Researcher: The surface this binder covers is mostly loops, with exposed tyrosines, a tryptophan, several glycines and a scatter of acids. It belongs to a bacterial gamma-glutamylcyclotransferase family protein, and the binder is a 72-residue minibinder. The sequences come first.
Target: MFVYGTLRAGGANHYLLAGQTLVGSARTEPAFEFASLGAYPAMALGGRTSVIGEVYAVDAAGLAKLDWLEGHPEYYRRTPIRLDSGDDVLAYLLSPELIEGHSRIPNGDWMDVQQCEEE
Starting binder: QDPFANVSPDALYNGVEEAAKKNPEVARMFKQMQRELKFASPRARRIIIRFRFRRLLRAIRDGDYTNPNPAV

The predicted pose of the binder on its target:
Amino acid sequence: MFVYGTLRAGGANHYLLAGQTLVGSARTEPAFEFASLGAYPAMALGGRTSVIGEVYAVDAAGLAKLDWLEGHPEYYRRTPIRLDSGDDVLAYLLSPELIEGHSRIPNGDWMDVQQCEEE
Amino acid sequence: QDPFANVSPDALYNGVEEAAKKNPEVARMFKQMQRELKFASPRARRIIIRFRFRRLLRAIRDGDYTNPNPAV
């Protein structure tokens, strides 16, 4: 599972990945829109942003918990994506119409934007 | 069971709006959800309200505000 928002190390929700195995830091191919919704970000298909994140090996119980948390499939949708390494991983994406009008994060790093938001 | 599964988007919105008048914690969450709706098309608005507002109403009923936001 590729995580790019508050689940990342240093993020407010990182504790929800306790017991899951960190595979490593990663960056996506430059094929996405990346936007801030305020308290959390969203990746969407389309665009040219390469998104920075982390890959976790998540067990079945962890996956079910994340699916519930992200509202899969009704809100975020668990979607195969390609990293700049060429590896395919799963990530939670929003439909482009749900990020329309919201501020983009063109450098792909939610942690840069998070520093400007109140906790 | 989810008692809000068949509640209309307008009824979900109004339910949270009324609760926000009485509870500062709900008011803060409502403000974040209104930010998410700011540019939403009618279709996007229904999706956001059915997921975000329904979840908050369940949290209010249960008295459990853990994980109010998606995390990604």
């Amino acid at each position: 599972m590729f995580v790019y928002g508050t689940l990342r190390a240093g993020g407010a929700n990182h504790y929800l990945l306790a017991g899951q195995t960190l595979v490593g830091s990663a960056r996506t191919e430059p094929a996405f829109e990346f936007a801030s919704l305020g308290a959390y970000p969203a990746m969407a298909l389309g665009g040219r942003t390469s998104v920075i994140g982390e890959v976790y090996a998540v067990d079945a119980a962890g996956l079910a918990k994340l699916d519930w948390l992200e509202g899969h499939p009704e809100y975020y949708r668990r979607t195969p994506i390609r990293l700049d390494s060429g590896d395919d991983v799963l990530a939670y994406l929003l439909s482009p119409e749900l990020i329309e009008g919201h501020s983009r994060i063109p450098n792909g790093d939610w942690m840069d934007v998070q520093q400007c938001e109140e906790e | 069971q989810d008692p809000f599964a068949n509640v209309s988007p307008d009824a979900l919105y109004n339910g949270v709006e009324e609760a926000a008048k009485k509870n500062p914690e709900v008011a803060r969450m409502f403000k974040q959800m209104q930010r998410e709706l700011k540019f939403a098309s009618p279709r996007a608005r229904r999706i956001i309200i059915r997921f975000r507002f329904r979840r908050l109403l369940r949290a209010i009923r249960d008295g459990d505000y853990t994980n109010p936001n998606p995390a990604v």

Modeller: The binder meets that surface with helix 2, helix 3 and its C-terminal tail. Helix 2 lies by the target's loop L37 to Y40, helix 3 runs past E97 and L98 to Y75 and W68, and the tail reaches Y4 to L7. Nothing here is measured: the structures and the outcomes alike are computed, the outcomes from a model's own scoring of the interface. The starting design is the first parent.

Researcher: Take I48L with F51Y, both on helix 3. In the parent, I48 only grazes target Y75, while F51 packs against G71 and Y75. What happens?

Modeller: The variant is predicted to bind more weakly, so the parent stays. Y51 keeps F51's neighbors, adds E70, and its side chain hydrogen-bonds to the backbone of L69. L48 still only grazes Y75. Elsewhere, binder Q32 loses its hydrogen bonds to the backbone of L37 and A39. The new bond probably doesn't repay those losses, though the pair can't be separated.

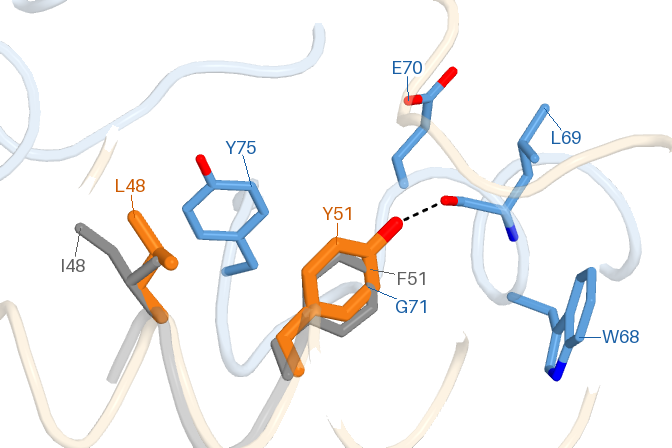
Close-up of F51Y and I48L near the target's W68, L69, G71 and Y75, with the old side chains gray, the new ones orange and the target's residues blue. Each close-up shows one of several predicted models, with close polar atoms joined by dashes; only those that persist from model to model count as bonds in the text.

Researcher: Next is P70E, in the C-terminal tail. P70 sits against three target tyrosines: Y40, Y75 and Y76.

Modeller: The predicted effect is negative, and the parent is kept. E70 of the binder holds on to Y40 but lets go of Y75 and Y76. A likely reason is that a charged side chain is a poor substitute for a nonpolar one against tyrosine rings.

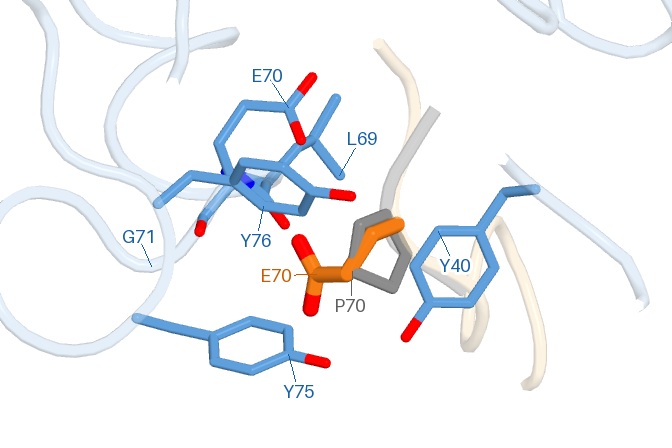
Close-up of P70E beside the target's Y40, Y75 and Y76.

Researcher: And V72K, at the last residue? V72 packs on target Y4, P41 and Y76, and its backbone hydrogen-bonds with Y4, G5 and E70.

Modeller: This one is a poorer predicted binder, and the parent stands. K72 keeps the backbone bonds and gains a salt bridge with target E70, but it loses P41. The charge pair seems not to make up for the nonpolar contact given up.

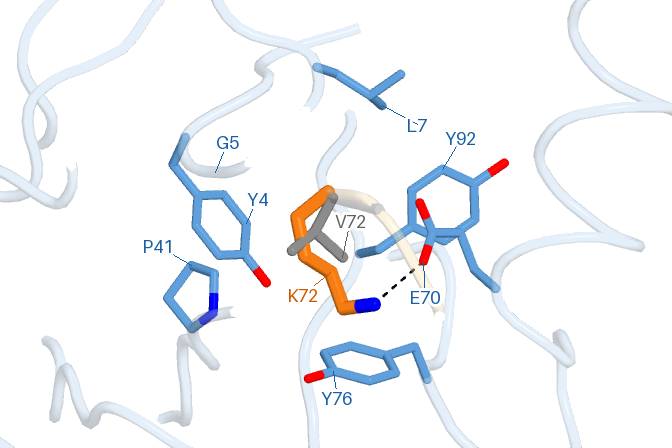
Close-up of V72K among the target's Y4, P41, E70 and Y76.

Researcher: Same position, but V72F: a larger side chain that is still nonpolar.

Modeller: It is predicted to bind far more weakly, so V72 remains in the parent. F72 touches more of the target, including M1, V3, L7, L66 and Y92, yet the tail's backbone pairing shifts from Y4 and G5 to G5 and T6. Q32 also drops its bonds to L37 and A39. The ring is probably too big for the tail to stay in its original place.

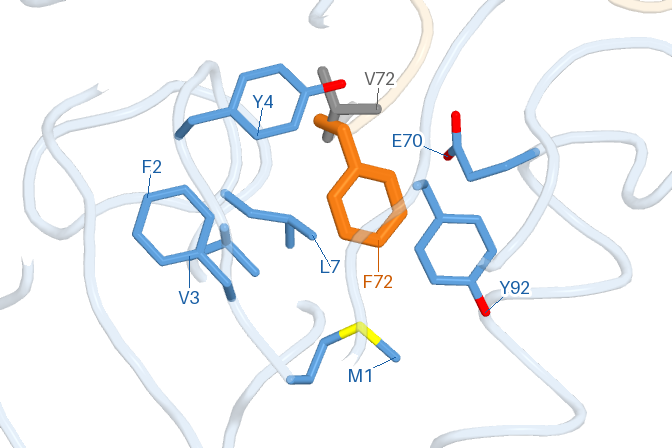
Close-up of V72F among the target's V3, Y4, L7 and Y92.

Researcher: Now helix 2, with R35E and E36D together. R35 packs on target G38 and forms a salt bridge with E117. E36 hydrogen-bonds to Y40, packs on it, and makes a backbone bond to H102.

Modeller: The predicted effect is strongly negative, and the parent is unchanged. The model doesn't settle on a reliable placement for this variant, so its new contacts can't be read. Turning R35 acidic opposite the target's E117 should cost something, but how the loss divides between the two changes is unknown.

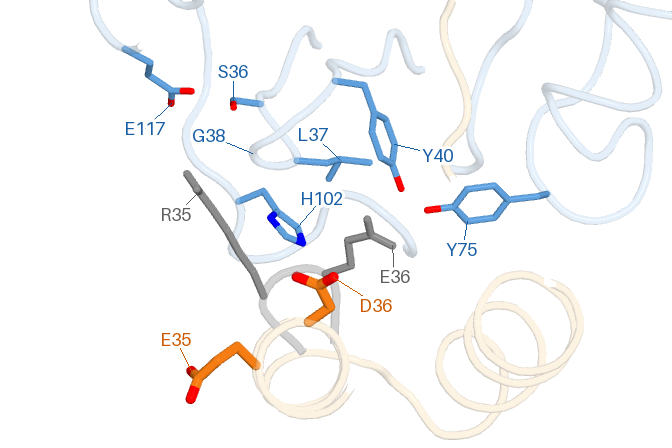
Close-up of E36D and R35E near the target's G38, Y40, H102 and E117.

Researcher: P9D is on helix 1, where P9 has no steady contact with the target.

Modeller: The variant is predicted to bind more tightly, and it becomes the new parent. D9 doesn't touch the target either. Elsewhere R43 now packs on target E97, while E36 loses its backbone bond to H102. Those shifts don't really explain the gain.

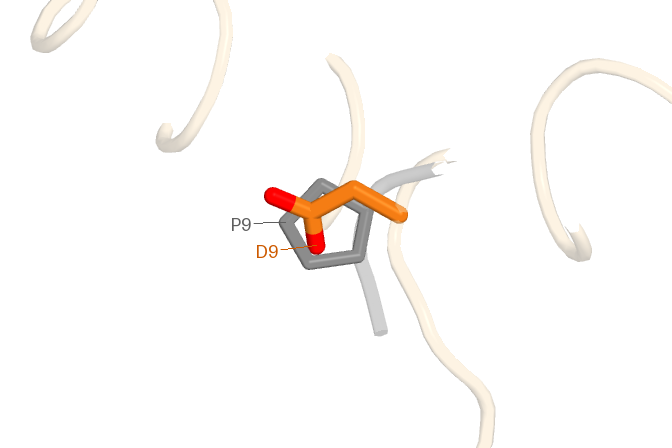
Close-up of P9D on helix 1, with no target residue near enough to be drawn.

Researcher: With D9 in place, consider F39Y plus N69L. F39 packs on target G101 and H102, and N69 packs on Y40.

Modeller: The pair is a poorer predicted binder, and the D9 parent carries on. Y39 sits on the same two residues as before. The new leucine only skims the target's A39, Y40 and L69, so weaker packing in the tail may contribute, but neither change is isolated.

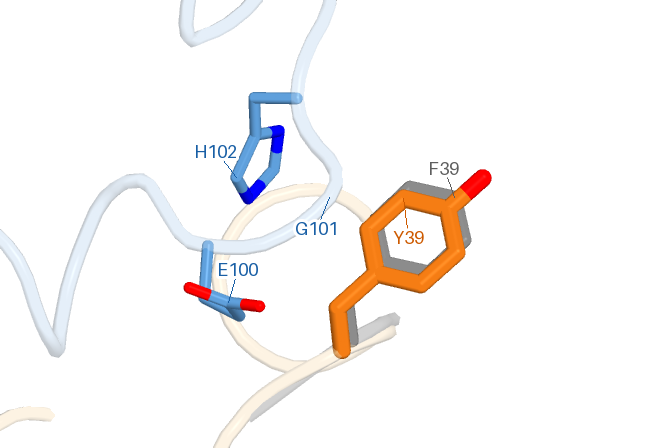
Close-up of F39Y beside the target's E100, G101 and H102.

Researcher: F39I with R52K? R52 hydrogen-bonds to target Y40 and packs on Y75.

Modeller: Predicted binding drops a great deal, and the parent holds. Oddly, I39 and K52 keep the contacts of the residues they replace. The visible damage is at Q32, which loses its bonds to L37 and A39 and its packing on G38. Isoleucine has no aromatic ring to offer H102, which may matter, but the contacts leave much of the drop unexplained.

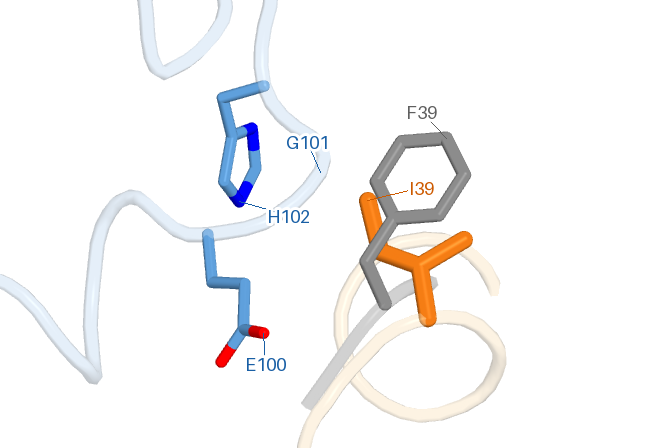
Close-up of F39I beside the target's E100, G101 and H102.

Researcher: Then S41Y with P70S. S41 hydrogen-bonds to target E97, and P70 is still on its three tyrosines.

Modeller: This is a much poorer predicted binder, so both old residues stay. Again no trustworthy pose emerges, and the new contacts are unknown. Serine offers the tyrosines less nonpolar surface than proline, which fits the direction of the result, but S41Y could be equally to blame.

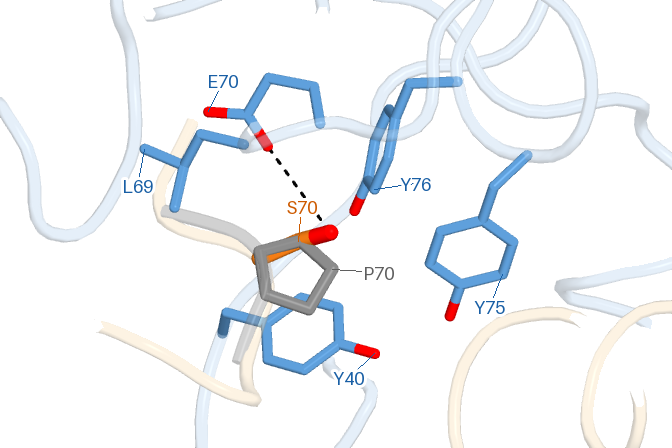
Close-up of P70S near the target's Y40, Y75 and Y76.

Researcher: F51L and P70Y: one aromatic residue goes and another arrives. F51 now packs on target E70, G71 and Y75.

Modeller: Predicted binding hardly moves, and the parent is retained. L51 packs on E74 and Y75. Y70 keeps all three tyrosines and adds target E70. Meanwhile R35 loses G38 and its salt bridge with E117, and E36 gains a hydrogen bond to Y75. Both new residues can still pack against tyrosine, which may be why gains and losses roughly cancel.

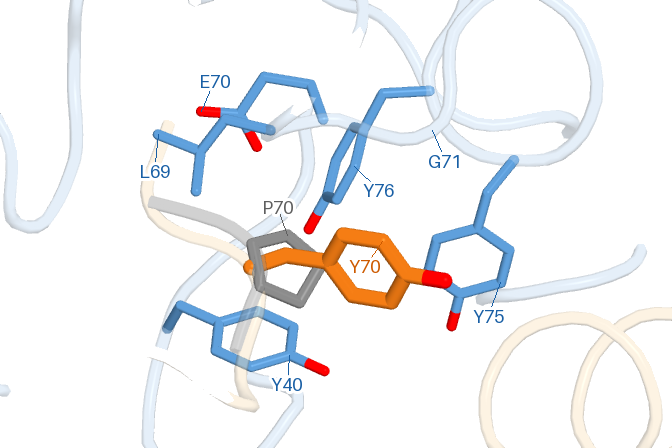
Close-up of P70Y among the target's Y40, E70, Y75 and Y76.

Researcher: E36K with S41H? E36 holds target Y40, and S41 bonds to E97.

Modeller: The predicted effect is negative, and large; the parent stays. K36 merely brushes Y40 and E119, and H41 moves to E100. New salt bridges form from R43 to E100 and from R54 to E74, but Q32 loses its contacts with L37, G38 and A39. Losing the hydrogen bond to Y40 is one plausible cost among several.

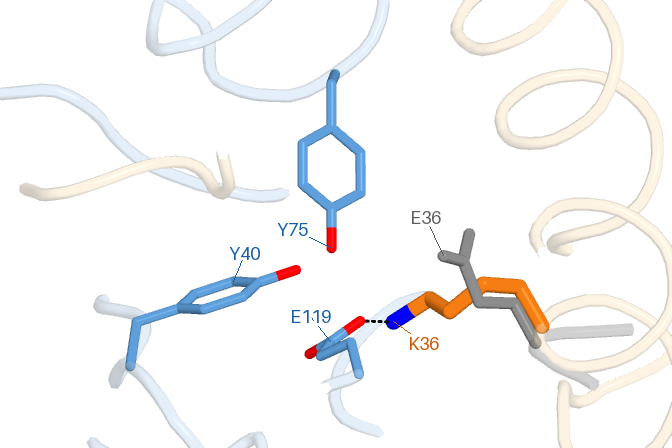
Close-up of E36K near the target's Y40, Y75 and E119, with the old binder laid onto the new pose.

Researcher: R55K is a single change on helix 3. R55 hydrogen-bonds to the backbone of target W68 and L69 and packs on both.

Modeller: It is predicted to bind more weakly, so R55 is kept for now. K55 retains both hydrogen bonds and the packing on W68, but not the packing on L69. Lysine keeps the charge and probably covers a little less surface.

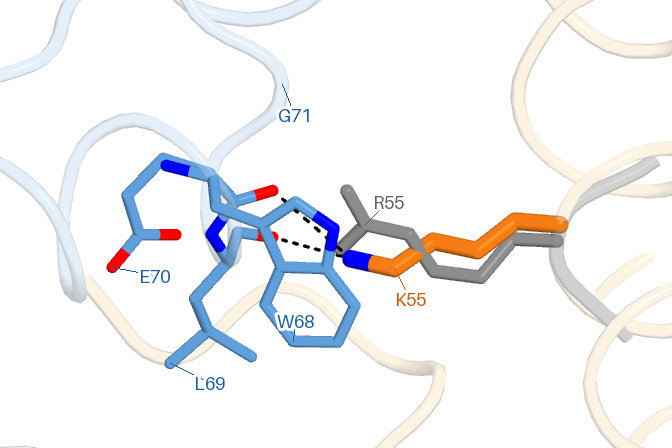
Close-up of R55K at the target's W68, L69 and E70.

Researcher: P3Y is near the binder's N-terminus, and P3 has no steady contact.

Modeller: The prediction is essentially level with the parent, which remains. Y3 finds no steady contact either, so a neutral result is unsurprising.

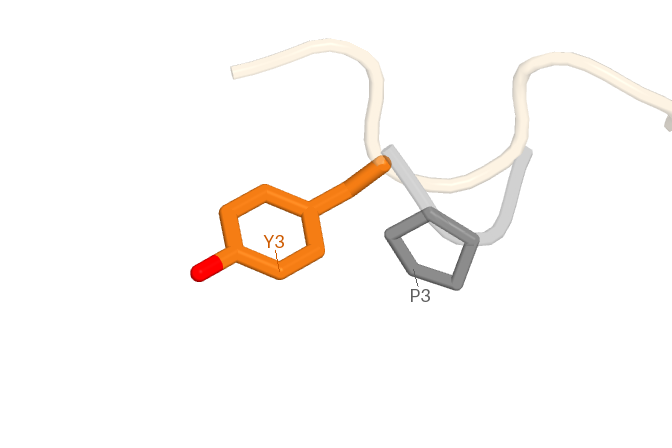
Close-up of P3Y, with no target residue near enough to be drawn.

Researcher: R55E together with A71H. A71 packs on target L7, N13 and L69, and its backbone bonds to T6 and E70.

Modeller: The pair is a poorer predicted binder and isn't carried forward. H71 keeps those contacts and adds L16 and a hydrogen bond to N13. E55, however, touches nothing steadily, and R54 only partly fills in, at W68. The loss of R55's hold on W68 and L69 is the likelier cost, though A71H isn't tested alone.

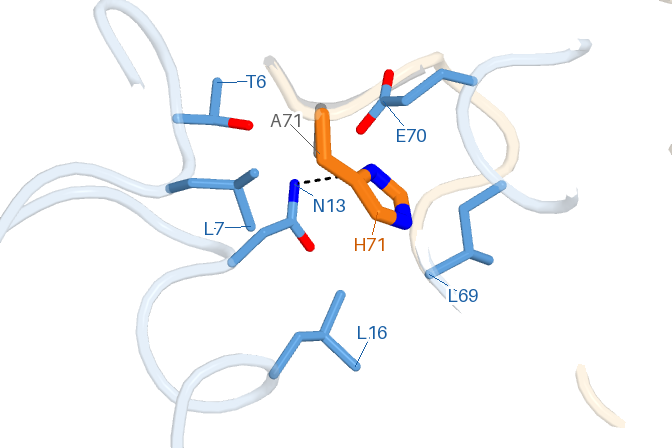
Close-up of A71H among the target's L7, N13, L16 and L69.

Researcher: R35E by itself, then, with E36 left alone.

Modeller: Predicted binding weakens, and the parent keeps R35. E35 just grazes H102, losing G38 and the salt bridge with E117, while Q32 loses its contacts with L37, G38 and A39. Acid facing acid is the simple explanation.

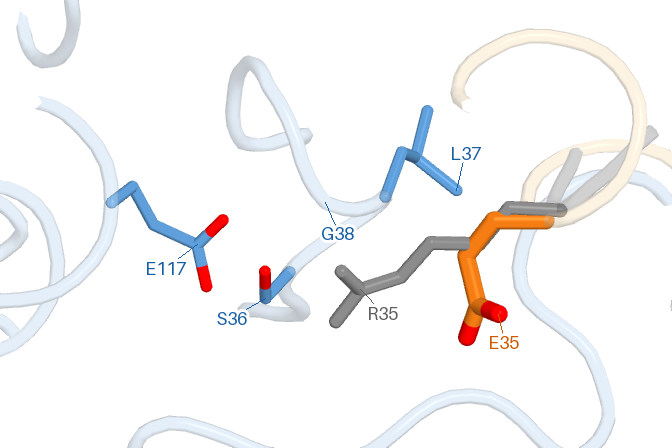
Close-up of R35E near the target's L37, G38 and E117.

Researcher: R43M with N69L? R43 packs on target E97 and forms a salt bridge with it, and N69 is on Y40.

Modeller: The variant is predicted to be a weaker binder, and the parent persists. M43 has no steady contact, S41 loses its bond to E97 as well, and L69 of the binder only grazes A39 and target L69. An uncharged methionine can't pair with E97, which probably hurts, with N69L's share unknown.

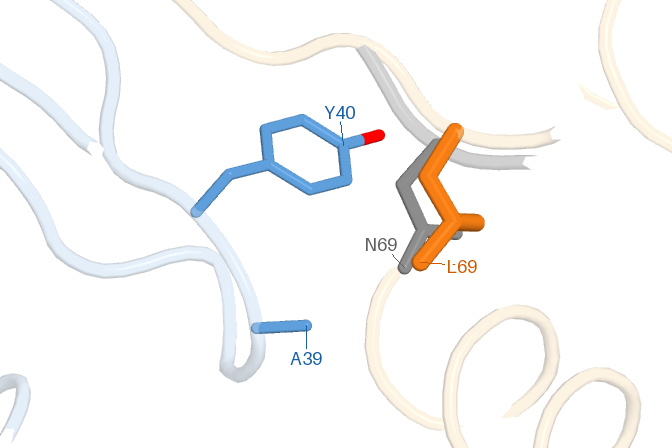
Close-up of N69L near the target's A39 and Y40.

Researcher: R55K returns, now with P68L. P68 has no steady contact, and R55 still holds W68 and L69.

Modeller: This pair is predicted to bind more tightly and becomes the parent. K55 packs on W68 and hydrogen-bonds to the backbone of L69; L68 touches nothing steadily, but its neighbor N67 now packs on W68. Q32 loses its contacts with L37, G38 and A39, so the contacts don't account clearly for the gain. Since R55K alone is unfavorable, P68L or the combination must supply it.

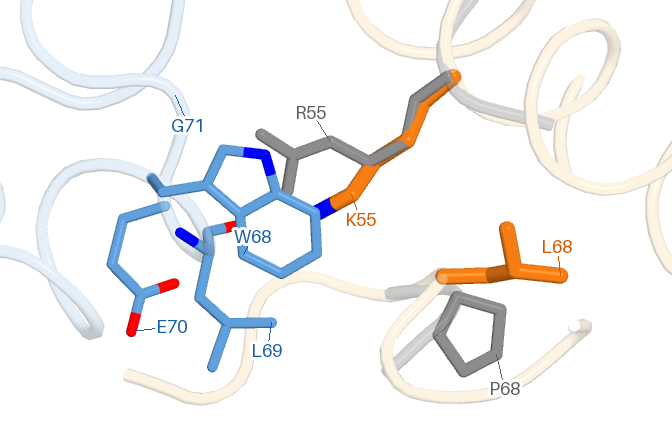
Close-up of R55K and P68L near the target's W68, L69 and E70.

Researcher: From that parent, R52F with N69L. R52 hydrogen-bonds to target Y40 and packs on Y40 and Y75, and N69 packs on Y40.

Modeller: The predicted effect is positive, and the pair is carried forward. F52 only grazes Y40 and Y75, while L69 packs on Y40. Q32 recovers its bonds to the backbone of L37 and A39 and packs on Y40; N67 gives up W68 and L69. Two nonpolar side chains near tyrosines are a reasonable match, but the credit belongs to the pair.

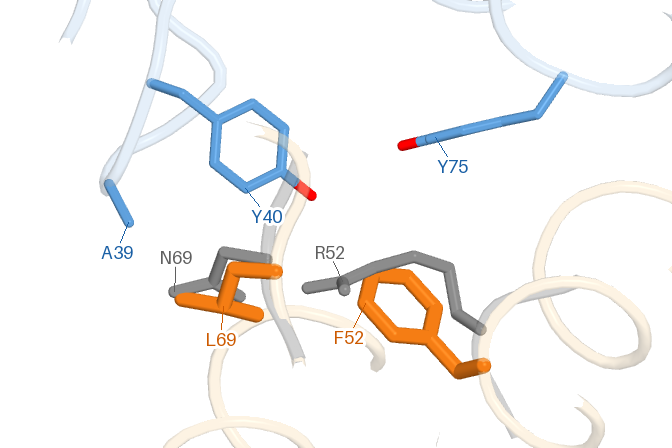
Close-up of N69L and R52F near the target's A39, Y40 and Y75.

Researcher: And S41K with P70V? S41 bonds to and packs on target E97, and P70 sits on Y40, Y75 and Y76.

Modeller: There is no real predicted difference, so the parent stays. K41 trades E97 for a salt bridge with E100, and V70 keeps the tyrosines and adds target E70. One charge contact replaces another, and the tail residue stays nonpolar, which suits an even result.

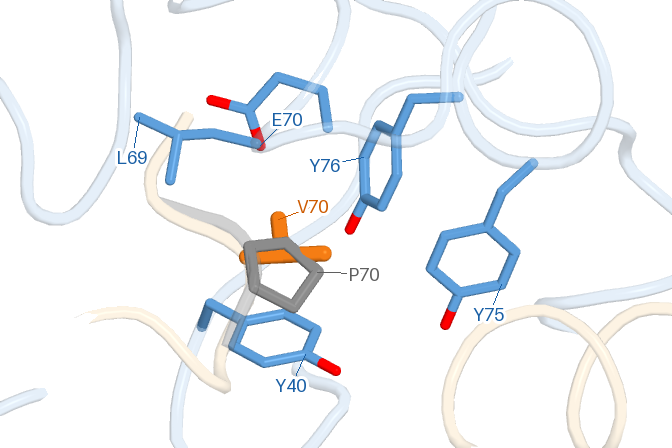
Close-up of P70V among the target's Y40, E70, Y75 and Y76.

Researcher: So which design ends up best?

Modeller: The parent carrying P9D, R52F, R55K, P68L and N69L, which is a far better predicted binder than the starting design.
Final binder: QDPFANVSDDALYNGVEEAAKKNPEVARMFKQMQRELKFASPRARRIIIRFFFRKLLRAIRDGDYTNLLPAV

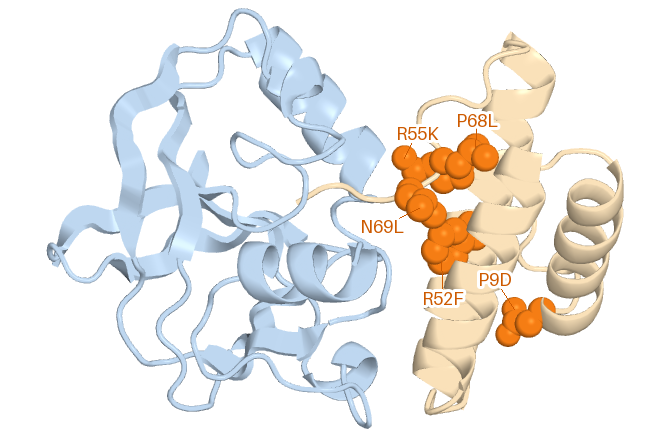
The whole final complex, with the target pale blue, the binder pale orange and the changed side chains as orange spheres.

Researcher: What does this target want from a binder?

Modeller: The predictions favor a nonpolar tail end. V72 does best as valine: lysine weakens it, and phenylalanine does so badly. At position 70, facing Y40, Y75 and Y76, proline serves well, and tyrosine or valine holds level in pairs. Glutamate is worse there, and serine appears only in a very poor pair. A71 works mainly through its backbone, at T6 and E70.

Researcher: And the helices?

Modeller: Match the target's acids with positive charge. R35 should not become acidic near E117, and R43 looks valuable at E97, though its replacement is tested only alongside N69L. Position 55 wants a positive residue on W68 and L69: arginine beats lysine when changed alone, yet lysine works with P68L. E36 is best left alone at Y40, with the caution that its changes come only in pairs. F39 on G101 and H102 also looks worth keeping, on similarly mixed evidence. F51 wants to stay nonpolar against Y75. S41 tolerates lysine, while tyrosine and histidine sit in very poor pairs.

Researcher: Any limits to reading the contacts?

Modeller: Yes. Q32's bonds to L37 and A39 vanish in many weaker variants, but also in one stronger one, so they are no verdict by themselves. N69L falls in both losing and winning pairs, so its value depends on its partners. And P9D improves the prediction without touching the target, so positions away from the interface deserve testing too.